# A nanobody on the helices of a Cryptosporidium TPR repeat protein

The surface this nanobody covers is a stretch of helices on a TPR repeat protein from Cryptosporidium, where hydrophobic side chains lie among histidines, lysines and a glutamate. All structures and rankings here come from computation, and none from experiment.

Target, possibly one domain of the protein: MPDKDKEIKVLKMQLDSNLSIAYLKLQDYPNAIHYANKALEYESNNLKALHHKCIALFELSEYKQCVECADIALKVEPNNVVFKKVRYNALLKQKQYISKSKKIVSCTI

Starting nanobody: QVQLVESGGGLVQPGRSLRLSCAASGYDLILWESAWYRQAPGKQRELVASIFGSAFIDYADSVKGRFTISRDNGKNTVYLQMNSLKPEDTAVYYCNVEDGQYWGQGTQVTVSS

Modelled complex:
């Protein structure tokens, strides 16, 4: 009974993780995040689900949330090159985005 | 386990076009940065183009406006469309994933009369 319940939870988590990357490939980033979050409900530090979520957030230009997601993963694996790279790229885009926003406001004044 | 297979190279006349393909297996390219590098005889390997997501694309100055990097997530394949080819584009072109951790074996591009 307990072993079967744990086995079912693991399978549900794996299914949700597989759905999240399937939605990434379809460019359906809101659903990719939805299913990554469902996998994270089973295991909040699941690096695979955090990776899928980071990519979807990056594609939605949600760079602040992408950095926050990557930071969760880096608390689990501080030397994980993948999340360091994703975090760095998101910070670069966030800085670039803020710079464009200031230029537009300046021109309208 | 991870394989990157380049194709689409060949001998072409100046001004013509080629499209290089890099098919990946054992690896989902949407999750990583992908790049094309090239190495001409007697020269160091140089970055040609890179892609991360849909919005973080970079090109070497020498190919801007002529080359386009793209990715087909359904086919797990990254492309390099090379237009207006010049003799100085002659090189072995390499597909790269994850900042140099995974490389293809290369495909030869020769631009000559």
């Amino acid at each position: 009974m307990p072993d079967k319940d744990k086995e079912i939870k693991v399978l549900k988590m794996q299914l949700d993780s597989n759905l999240s990357i399937a939605y990434l490939k379809l460019q359906d980033y809101p659903n990719a995040i939805h299913y990554a979050n469902k996998a994270l409900e089973y295991e909040s530090n699941n690096l695979k689900a955090l990776h899928h979520k980071c990519i979807a957030l990056f594609e939605l230009s949600e760079y602040k949330q992408c950095v926050e997601c990557a930071d969760i993963a880096l608390k689990v694996e501080p030397n994980n090159v993948v999340f360091k790279k994703v975090r760095y790229n998101a910070l670069l885009k966030q800085k670039q985005y803020i710079s464009k926003s200031k230029k537009i406001v300046s021109c309208t004044i | 386990q991870v394989q990157l297979v380049e194709s689409g190279g060949g001998l072409v006349q100046p001004g013509r076009s080629l499209r290089l393909s890099c098919a990946a297996s054992g690896y989902d390219l949407i999750l990583w940065e992908s790049a094309w590098y090239r190495q001409a005889p007697g020269k160091q390997r140089e970055l040609v183009a890179s892609i991360f997501g849909s919005a973080f694309i970079d090109y070497a100055d020498s190919v801007k406006g002529r080359f386009t990097i793209s990715r087909d997530n359904g086919k797990n394949t990254v492309y390099l469309q090379m237009n207006s080819l010049k003799p100085e584009d002659t090189a072995v072109y390499y597909c790269n994933v994850e900042d140099g951790q995974y490389w293809g074996q290369g495909t030869q591009v020769t631009v000559s009369s």

Numbering runs sequentially along each chain and follows no antibody scheme. In the starting model, the nanobody's CDR1 loop lies over target I21, L24, K25, H51, H52, V82 and K85, while CDR2 covers I55, F58, E59, V86, N89, L92 and K93.

Mutations are always in the nanobody. Each variant is compared with the parent sequence, the best design so far, and its mutations carry forward only if it ranks higher.

## CDR2 and the surface around target F58

Problem: How does G53L, in CDR2, compare with the starting sequence?

Solution: It ranks higher and becomes the parent sequence. Glycine only grazes target E59, whereas leucine lies against I55 and F58, probably covering that hydrophobic patch more snugly. Nanobody F52 trades target I55, F58 and N89 for K85, and nanobody A55 gains F58.

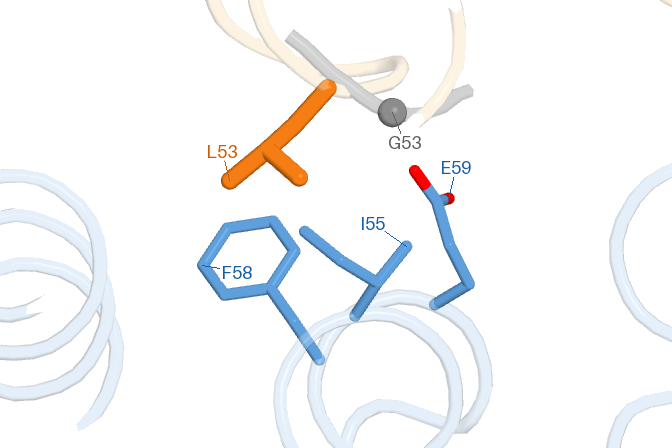
G53L beside target I55, F58 and E59, with the old residue gray, the new one orange and the target blue. Dashes in these pictures mark polar contacts in a single prediction; the text goes by what most predictions agree on, which may be fewer bonds.

Problem: What does A55G do in the same loop?

Solution: The variant ranks far lower. Alanine rests on target F58, but with glycine no reliable binding pose is predicted. Losing the methyl group may both remove packing and loosen the loop.

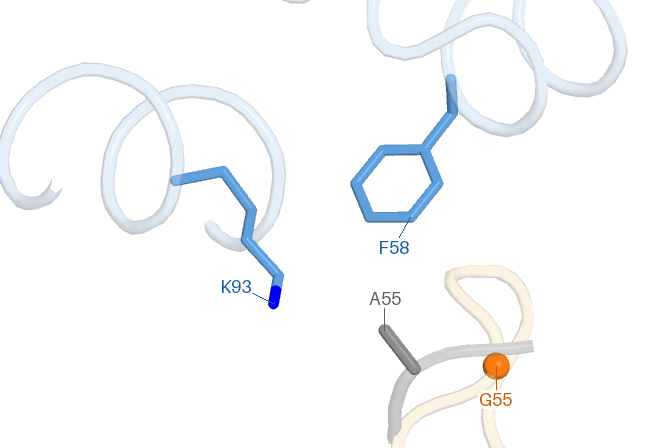
A55G laid onto the parent's pose, near target F58 and K93.

Problem: How does F56G, also in CDR2, fare?

Solution: Its rank is about the same. The ring touches target F58, N89 and K93, and glycine makes no lasting contact. Nanobody F52 picks up target I55 and V82, and L53 picks up N89, which may compensate.

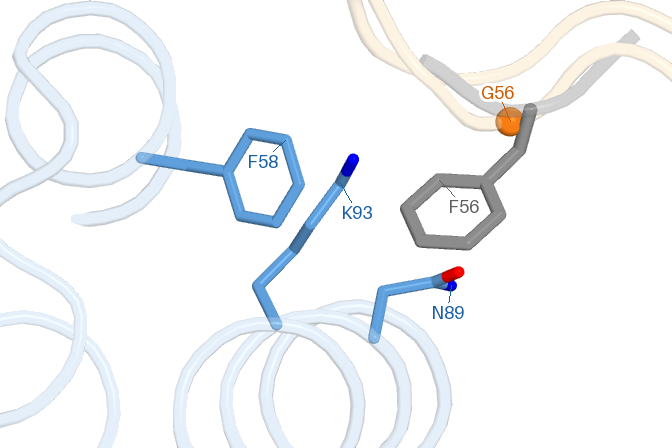
F56G with target F58, N89 and K93.

## CDR1 and CDR2 across the helical face

Problem: What follows from I30P in CDR1?

Solution: A far lower rank. Isoleucine sits against target L24, while the proline variant cannot be placed with confidence. Proline restricts the backbone and lacks an amide hydrogen, so it may distort the loop.

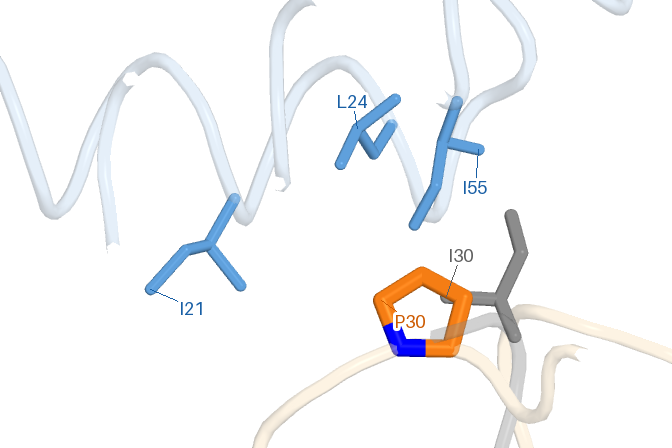
I30P near target I21, L24 and I55.

Problem: Where does A55W, in CDR2, stand?

Solution: It ranks far lower. Tryptophan keeps alanine's contact with target F58 and adds K93, so the contacts alone do not explain the drop. The large ring may crowd the loop.

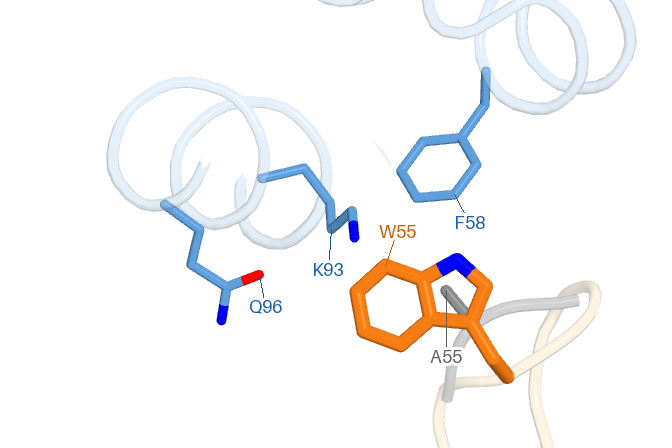
A55W with target F58, K93 and Q96.

Problem: How does D28T/L53G/G100S, with a mutation in each CDR, compare?

Solution: This variant ranks lower. T28 touches target I21 and K25 but cannot form aspartate's salt bridge with K25. G53 gives up target I55 and F58, and position 100 has no stable contact either way. Nanobody I30 moves from target L24 to I55, and D99 loses its salt bridge with K85. Undoing G53L plausibly contributes, though the effects are not separated.

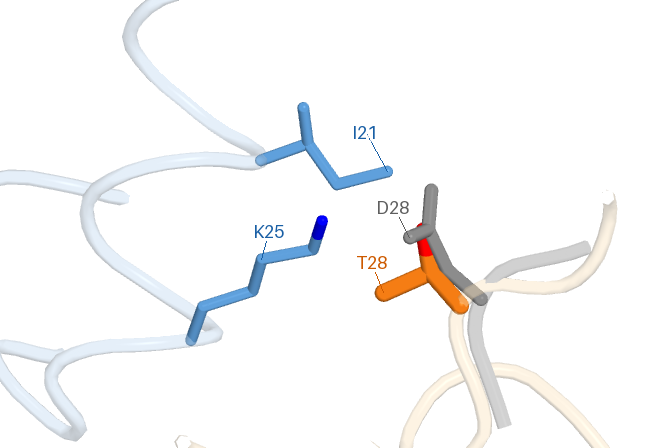
D28T with target I21 and K25.

Problem: What happens with L31I in CDR1?

Solution: The variant ranks far lower. Leucine nestles against target I21, H51 and H52, with a backbone hydrogen bond to H51. Isoleucine yields no trustworthy pose. It has the same size but branches nearer the backbone, which suggests that shape matters here.

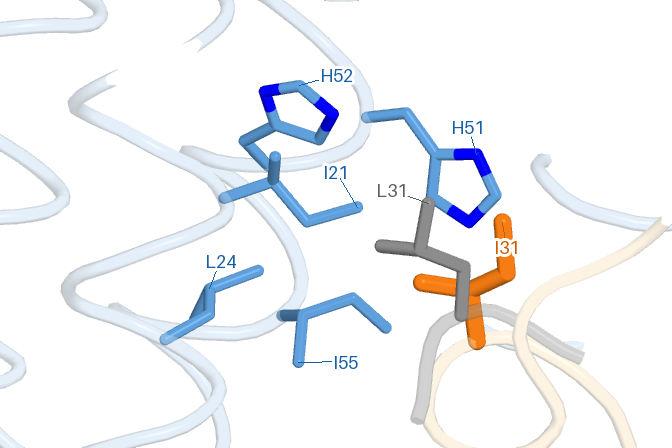
L31I among target I21, L24, H51, H52 and I55.

Problem: How does F56V perform in CDR2?

Solution: It ranks higher, and the parent sequence now carries G53L/F56V. Valine keeps target F58 and N89 but lets go of K93, while nanobody A55 eases off F58. Since glycine only matches phenylalanine, a compact hydrophobic group may offer useful packing without the ring's bulk.

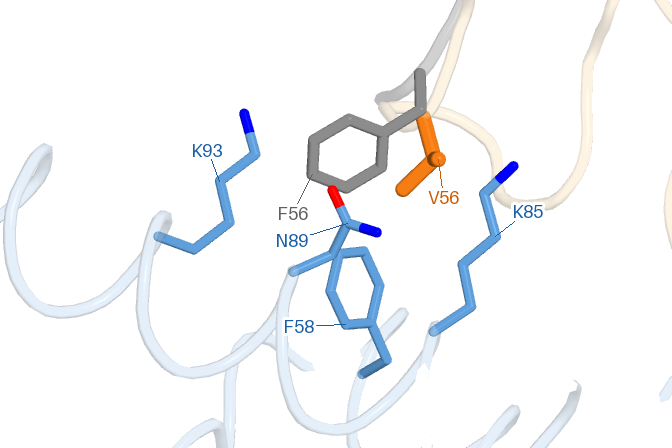
F56V with target F58, K85, N89 and K93.

Problem: What comes of D28Y/L31I/A55G, spanning CDR1 and CDR2?

Solution: It ranks far lower, with no dependable pose. Tyrosine removes the charge that pairs with target K25, isoleucine alters the fit against I21 and H51, and glycine replaces an alanine that now only brushes F58 and K93. L31I and A55G each rank far lower alone, so little can be inferred about D28Y.

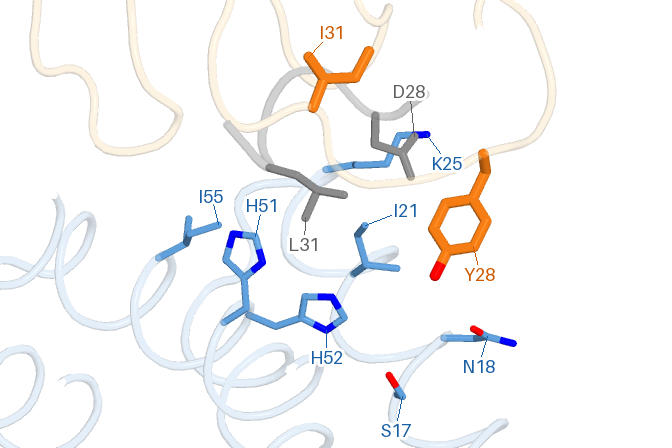
L31I and D28Y laid onto the parent's pose, near target I21, K25, H51 and H52.

Problem: How does I30L/W32Y/A55S, in the same loops, compare?

Solution: It ranks higher, and all three mutations join the parent sequence. L30 keeps target L24 and adds K25, where nanobody D28 loses packing but retains its salt bridge. Y32 lies against target H51 and V82, whereas tryptophan touches V81, V82 and K85. S55, like alanine, only skims F58 and K93. CDR1 may fit better, but no single mutation can be credited.

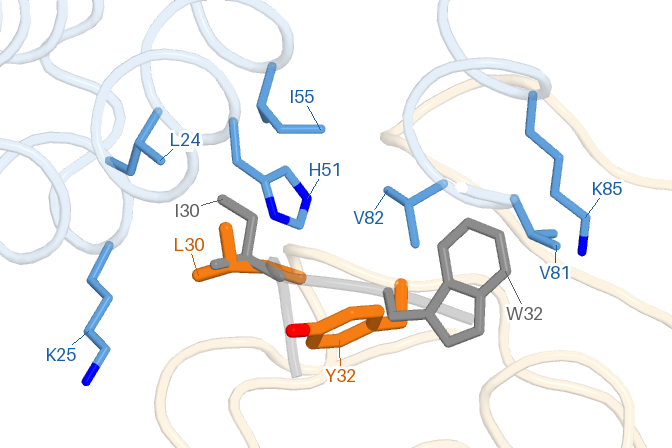
I30L and W32Y with target L24, K25, H51, V81, V82 and K85.

Problem: What is the effect of D28N/Y32D/F52K, across CDR1 and CDR2?

Solution: The rank is far lower, and the pose becomes uncertain. Asparagine removes the charge facing target K25. Aspartate replaces the ring on target H51 and V82, and lysine replaces the ring on K85 and V86. Putting charges on hydrophobic surface is probably costly, as is a lysine beside K85, but the individual effects are unknown.

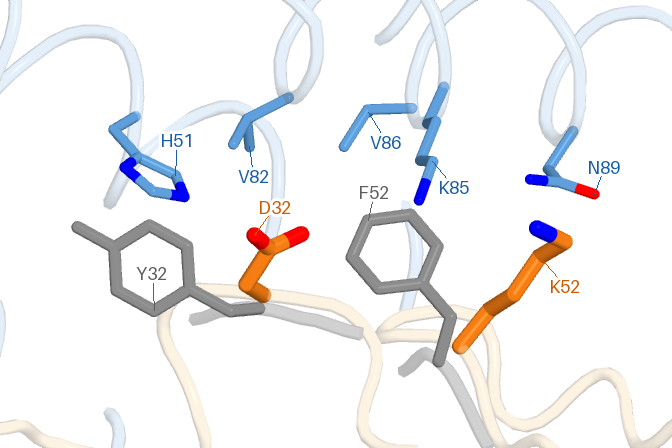
F52K and Y32D laid onto the parent's pose, near target H51, V82, K85 and V86.

## The surface around target V82 and K85

Problem: What does Y32F do in CDR1?

Solution: The rank is essentially unchanged, so tyrosine stays. Both rings lie against target H51 and V82, suggesting that the hydroxyl adds little.

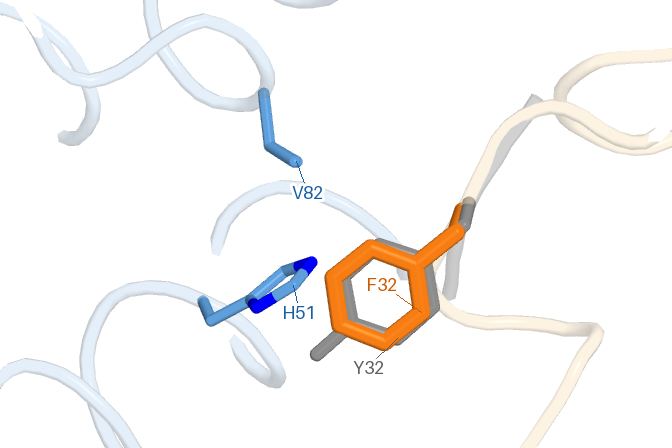
Y32F with target H51 and V82.

Problem: How does D28Q/E33S/L53W, in CDR1 and CDR2, fare?

Solution: It ranks far lower. Q28 and S33 replace the salt bridges to target K25 and K85 with hydrogen bonds. W53 keeps target I55 but exchanges F58 for C54 and V86. The pose shifts, and nanobody L31 loses target H52. The bulky ring may displace the nanobody, although the lost charges could also matter.

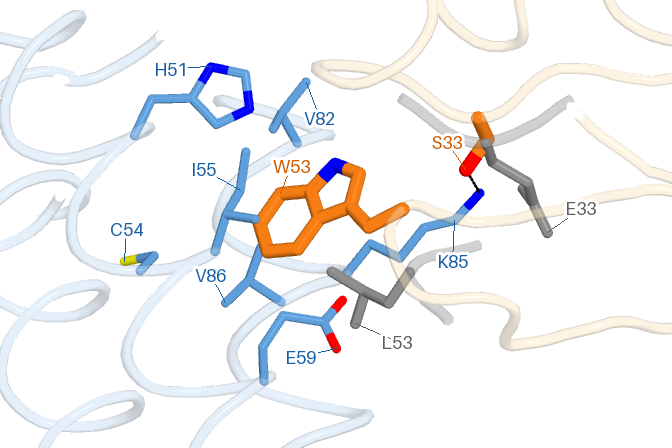
L53W and E33S with target C54, I55, K85 and V86.

Problem: Where does E33Q, in CDR1, place?

Solution: It ranks level with the parent sequence and is not kept. Glutamine packs against target K85 and hydrogen-bonds to it, apparently an adequate substitute for glutamate's salt bridge.

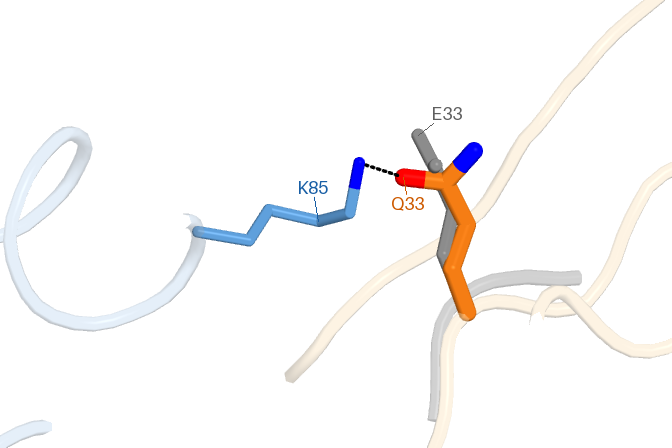
E33Q with target K85.

Problem: What does D99E change in CDR3?

Solution: The rank hardly moves, and aspartate remains. Its salt bridge with target K85 disappears, and the longer glutamate finds no steady partner. That bridge seems dispensable, perhaps because nanobody E33 also pairs with K85.

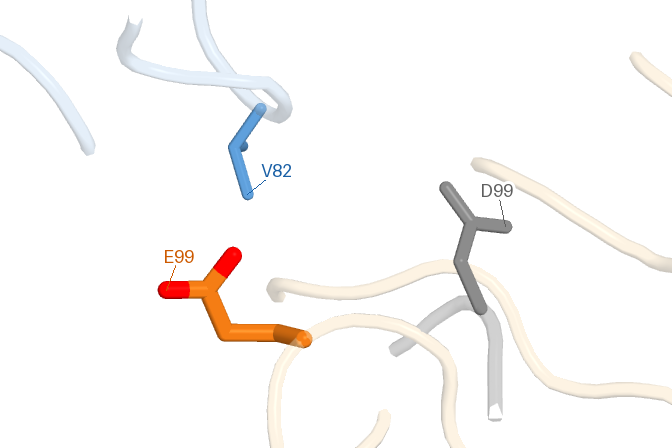
D99E near target V82, with the parent laid onto the variant's pose.

## CDR1 and the surface around target I21, L24 and H51

Problem: How does L31W, in CDR1, compare?

Solution: It ranks far lower. Tryptophan adds target L24 and I55 to leucine's contacts but loses the backbone hydrogen bond to H51. Nanobody D28, L30 and Y32 lose their packing against target I21, K25 and H51, respectively. The ring probably pushes its neighbours out of place.

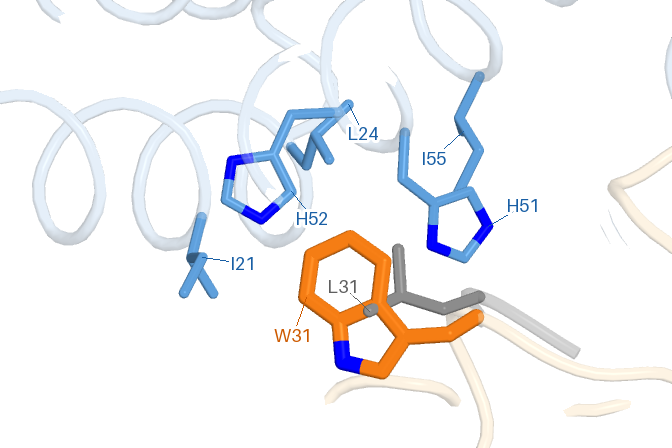
L31W among target I21, L24, H51, H52 and I55.

Problem: What results from L31Y/S54Y/D99Y, touching every CDR?

Solution: A far lower rank, without a credible pose. Tyrosines replace the leucine against target I21, H51 and H52, the serine that hydrogen-bonds to E59, and the aspartate paired with K85. Crowding at position 31 would be consistent with L31W, but the other mutations may contribute.

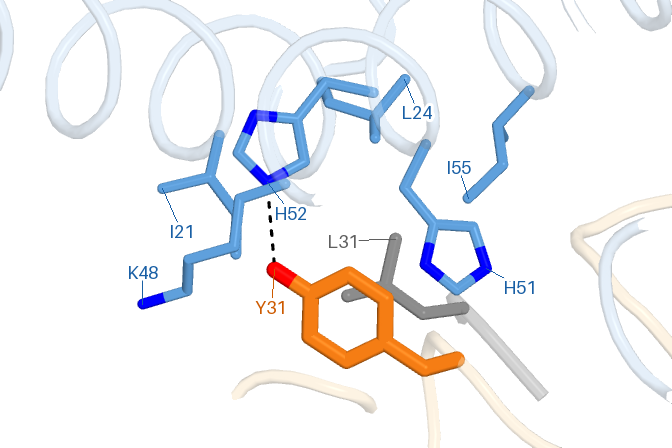
L31Y near target I21, L24, K48, H51, H52 and I55.

Problem: How does L30R fare in CDR1?

Solution: This variant ranks far lower. Arginine hydrogen-bonds to the backbone of target L24 and K25 and still touches K25, but leucine's packing on L24 is gone. Nanobody D28 also loses target I21. The new bonds apparently cannot offset the lost hydrophobic contact and a positive charge beside a lysine.

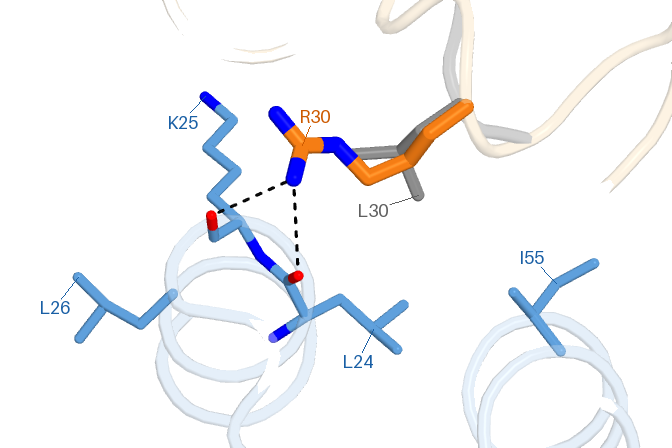
L30R with target L24, K25, L26 and I55.

Problem: What does L31A do in the same loop?

Solution: It ranks far lower. Alanine touches target H51 and I55 but loses I21, H52 and the backbone hydrogen bond. Nanobody D28 slips off target I21, and L30 off K25. Alanine probably underfills the space that leucine occupies.

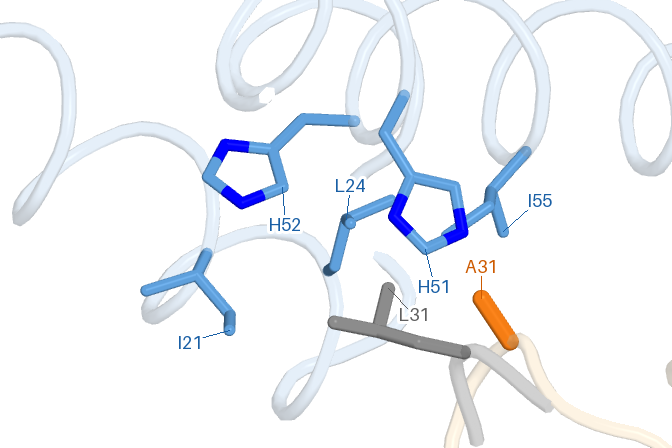
L31A among target I21, L24, H51, H52 and I55.

## The whole interface

The best design carries I30L/W32Y/G53L/A55S/F56V. It ranks far higher than the starting nanobody, and its interface is predicted with confidence.

Final nanobody: QVQLVESGGGLVQPGRSLRLSCAASGYDLLLYESAWYRQAPGKQRELVASIFLSSVIDYADSVKGRFTISRDNGKNTVYLQMNSLKPEDTAVYYCNVEDGQYWGQGTQVTVSS

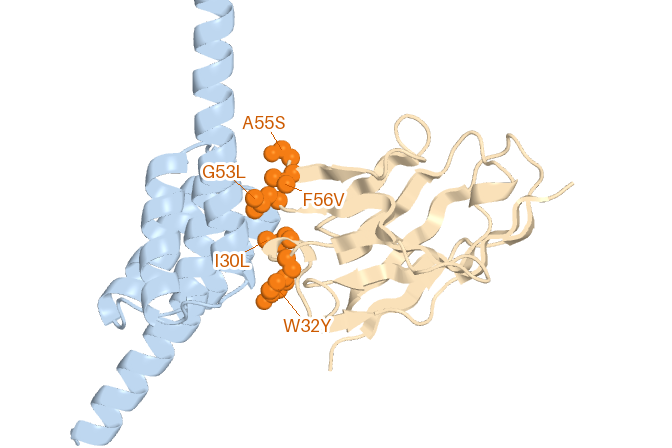
The final complex, with the target pale blue, the nanobody pale orange and the mutated side chains as orange spheres.

The predictions favor hydrophobic side chains of the right size and shape. In CDR1, that means leucine at position 31 against target I21, H51 and H52, an aliphatic residue at 30 against L24, and tyrosine or phenylalanine at 32 over H51 and V82. In CDR2, they favor leucine at 53 on target I55 and F58, alanine or serine at 55, and valine at 56 against F58 and N89.

The best model also keeps nanobody F52 on target K85 and V86, D28 paired with K25, and S54 hydrogen-bonded to E59, though none is tested alone. Target K85 appears more forgiving, accepting either glutamine at nanobody position 33 or loss of the salt bridge from 99.

The predictions disfavor proline or arginine at 30, glycine or tryptophan at 55, and a smaller, larger or differently branched residue at 31. On this surface, extra contacts from a bigger side chain appear to count for less than a close fit.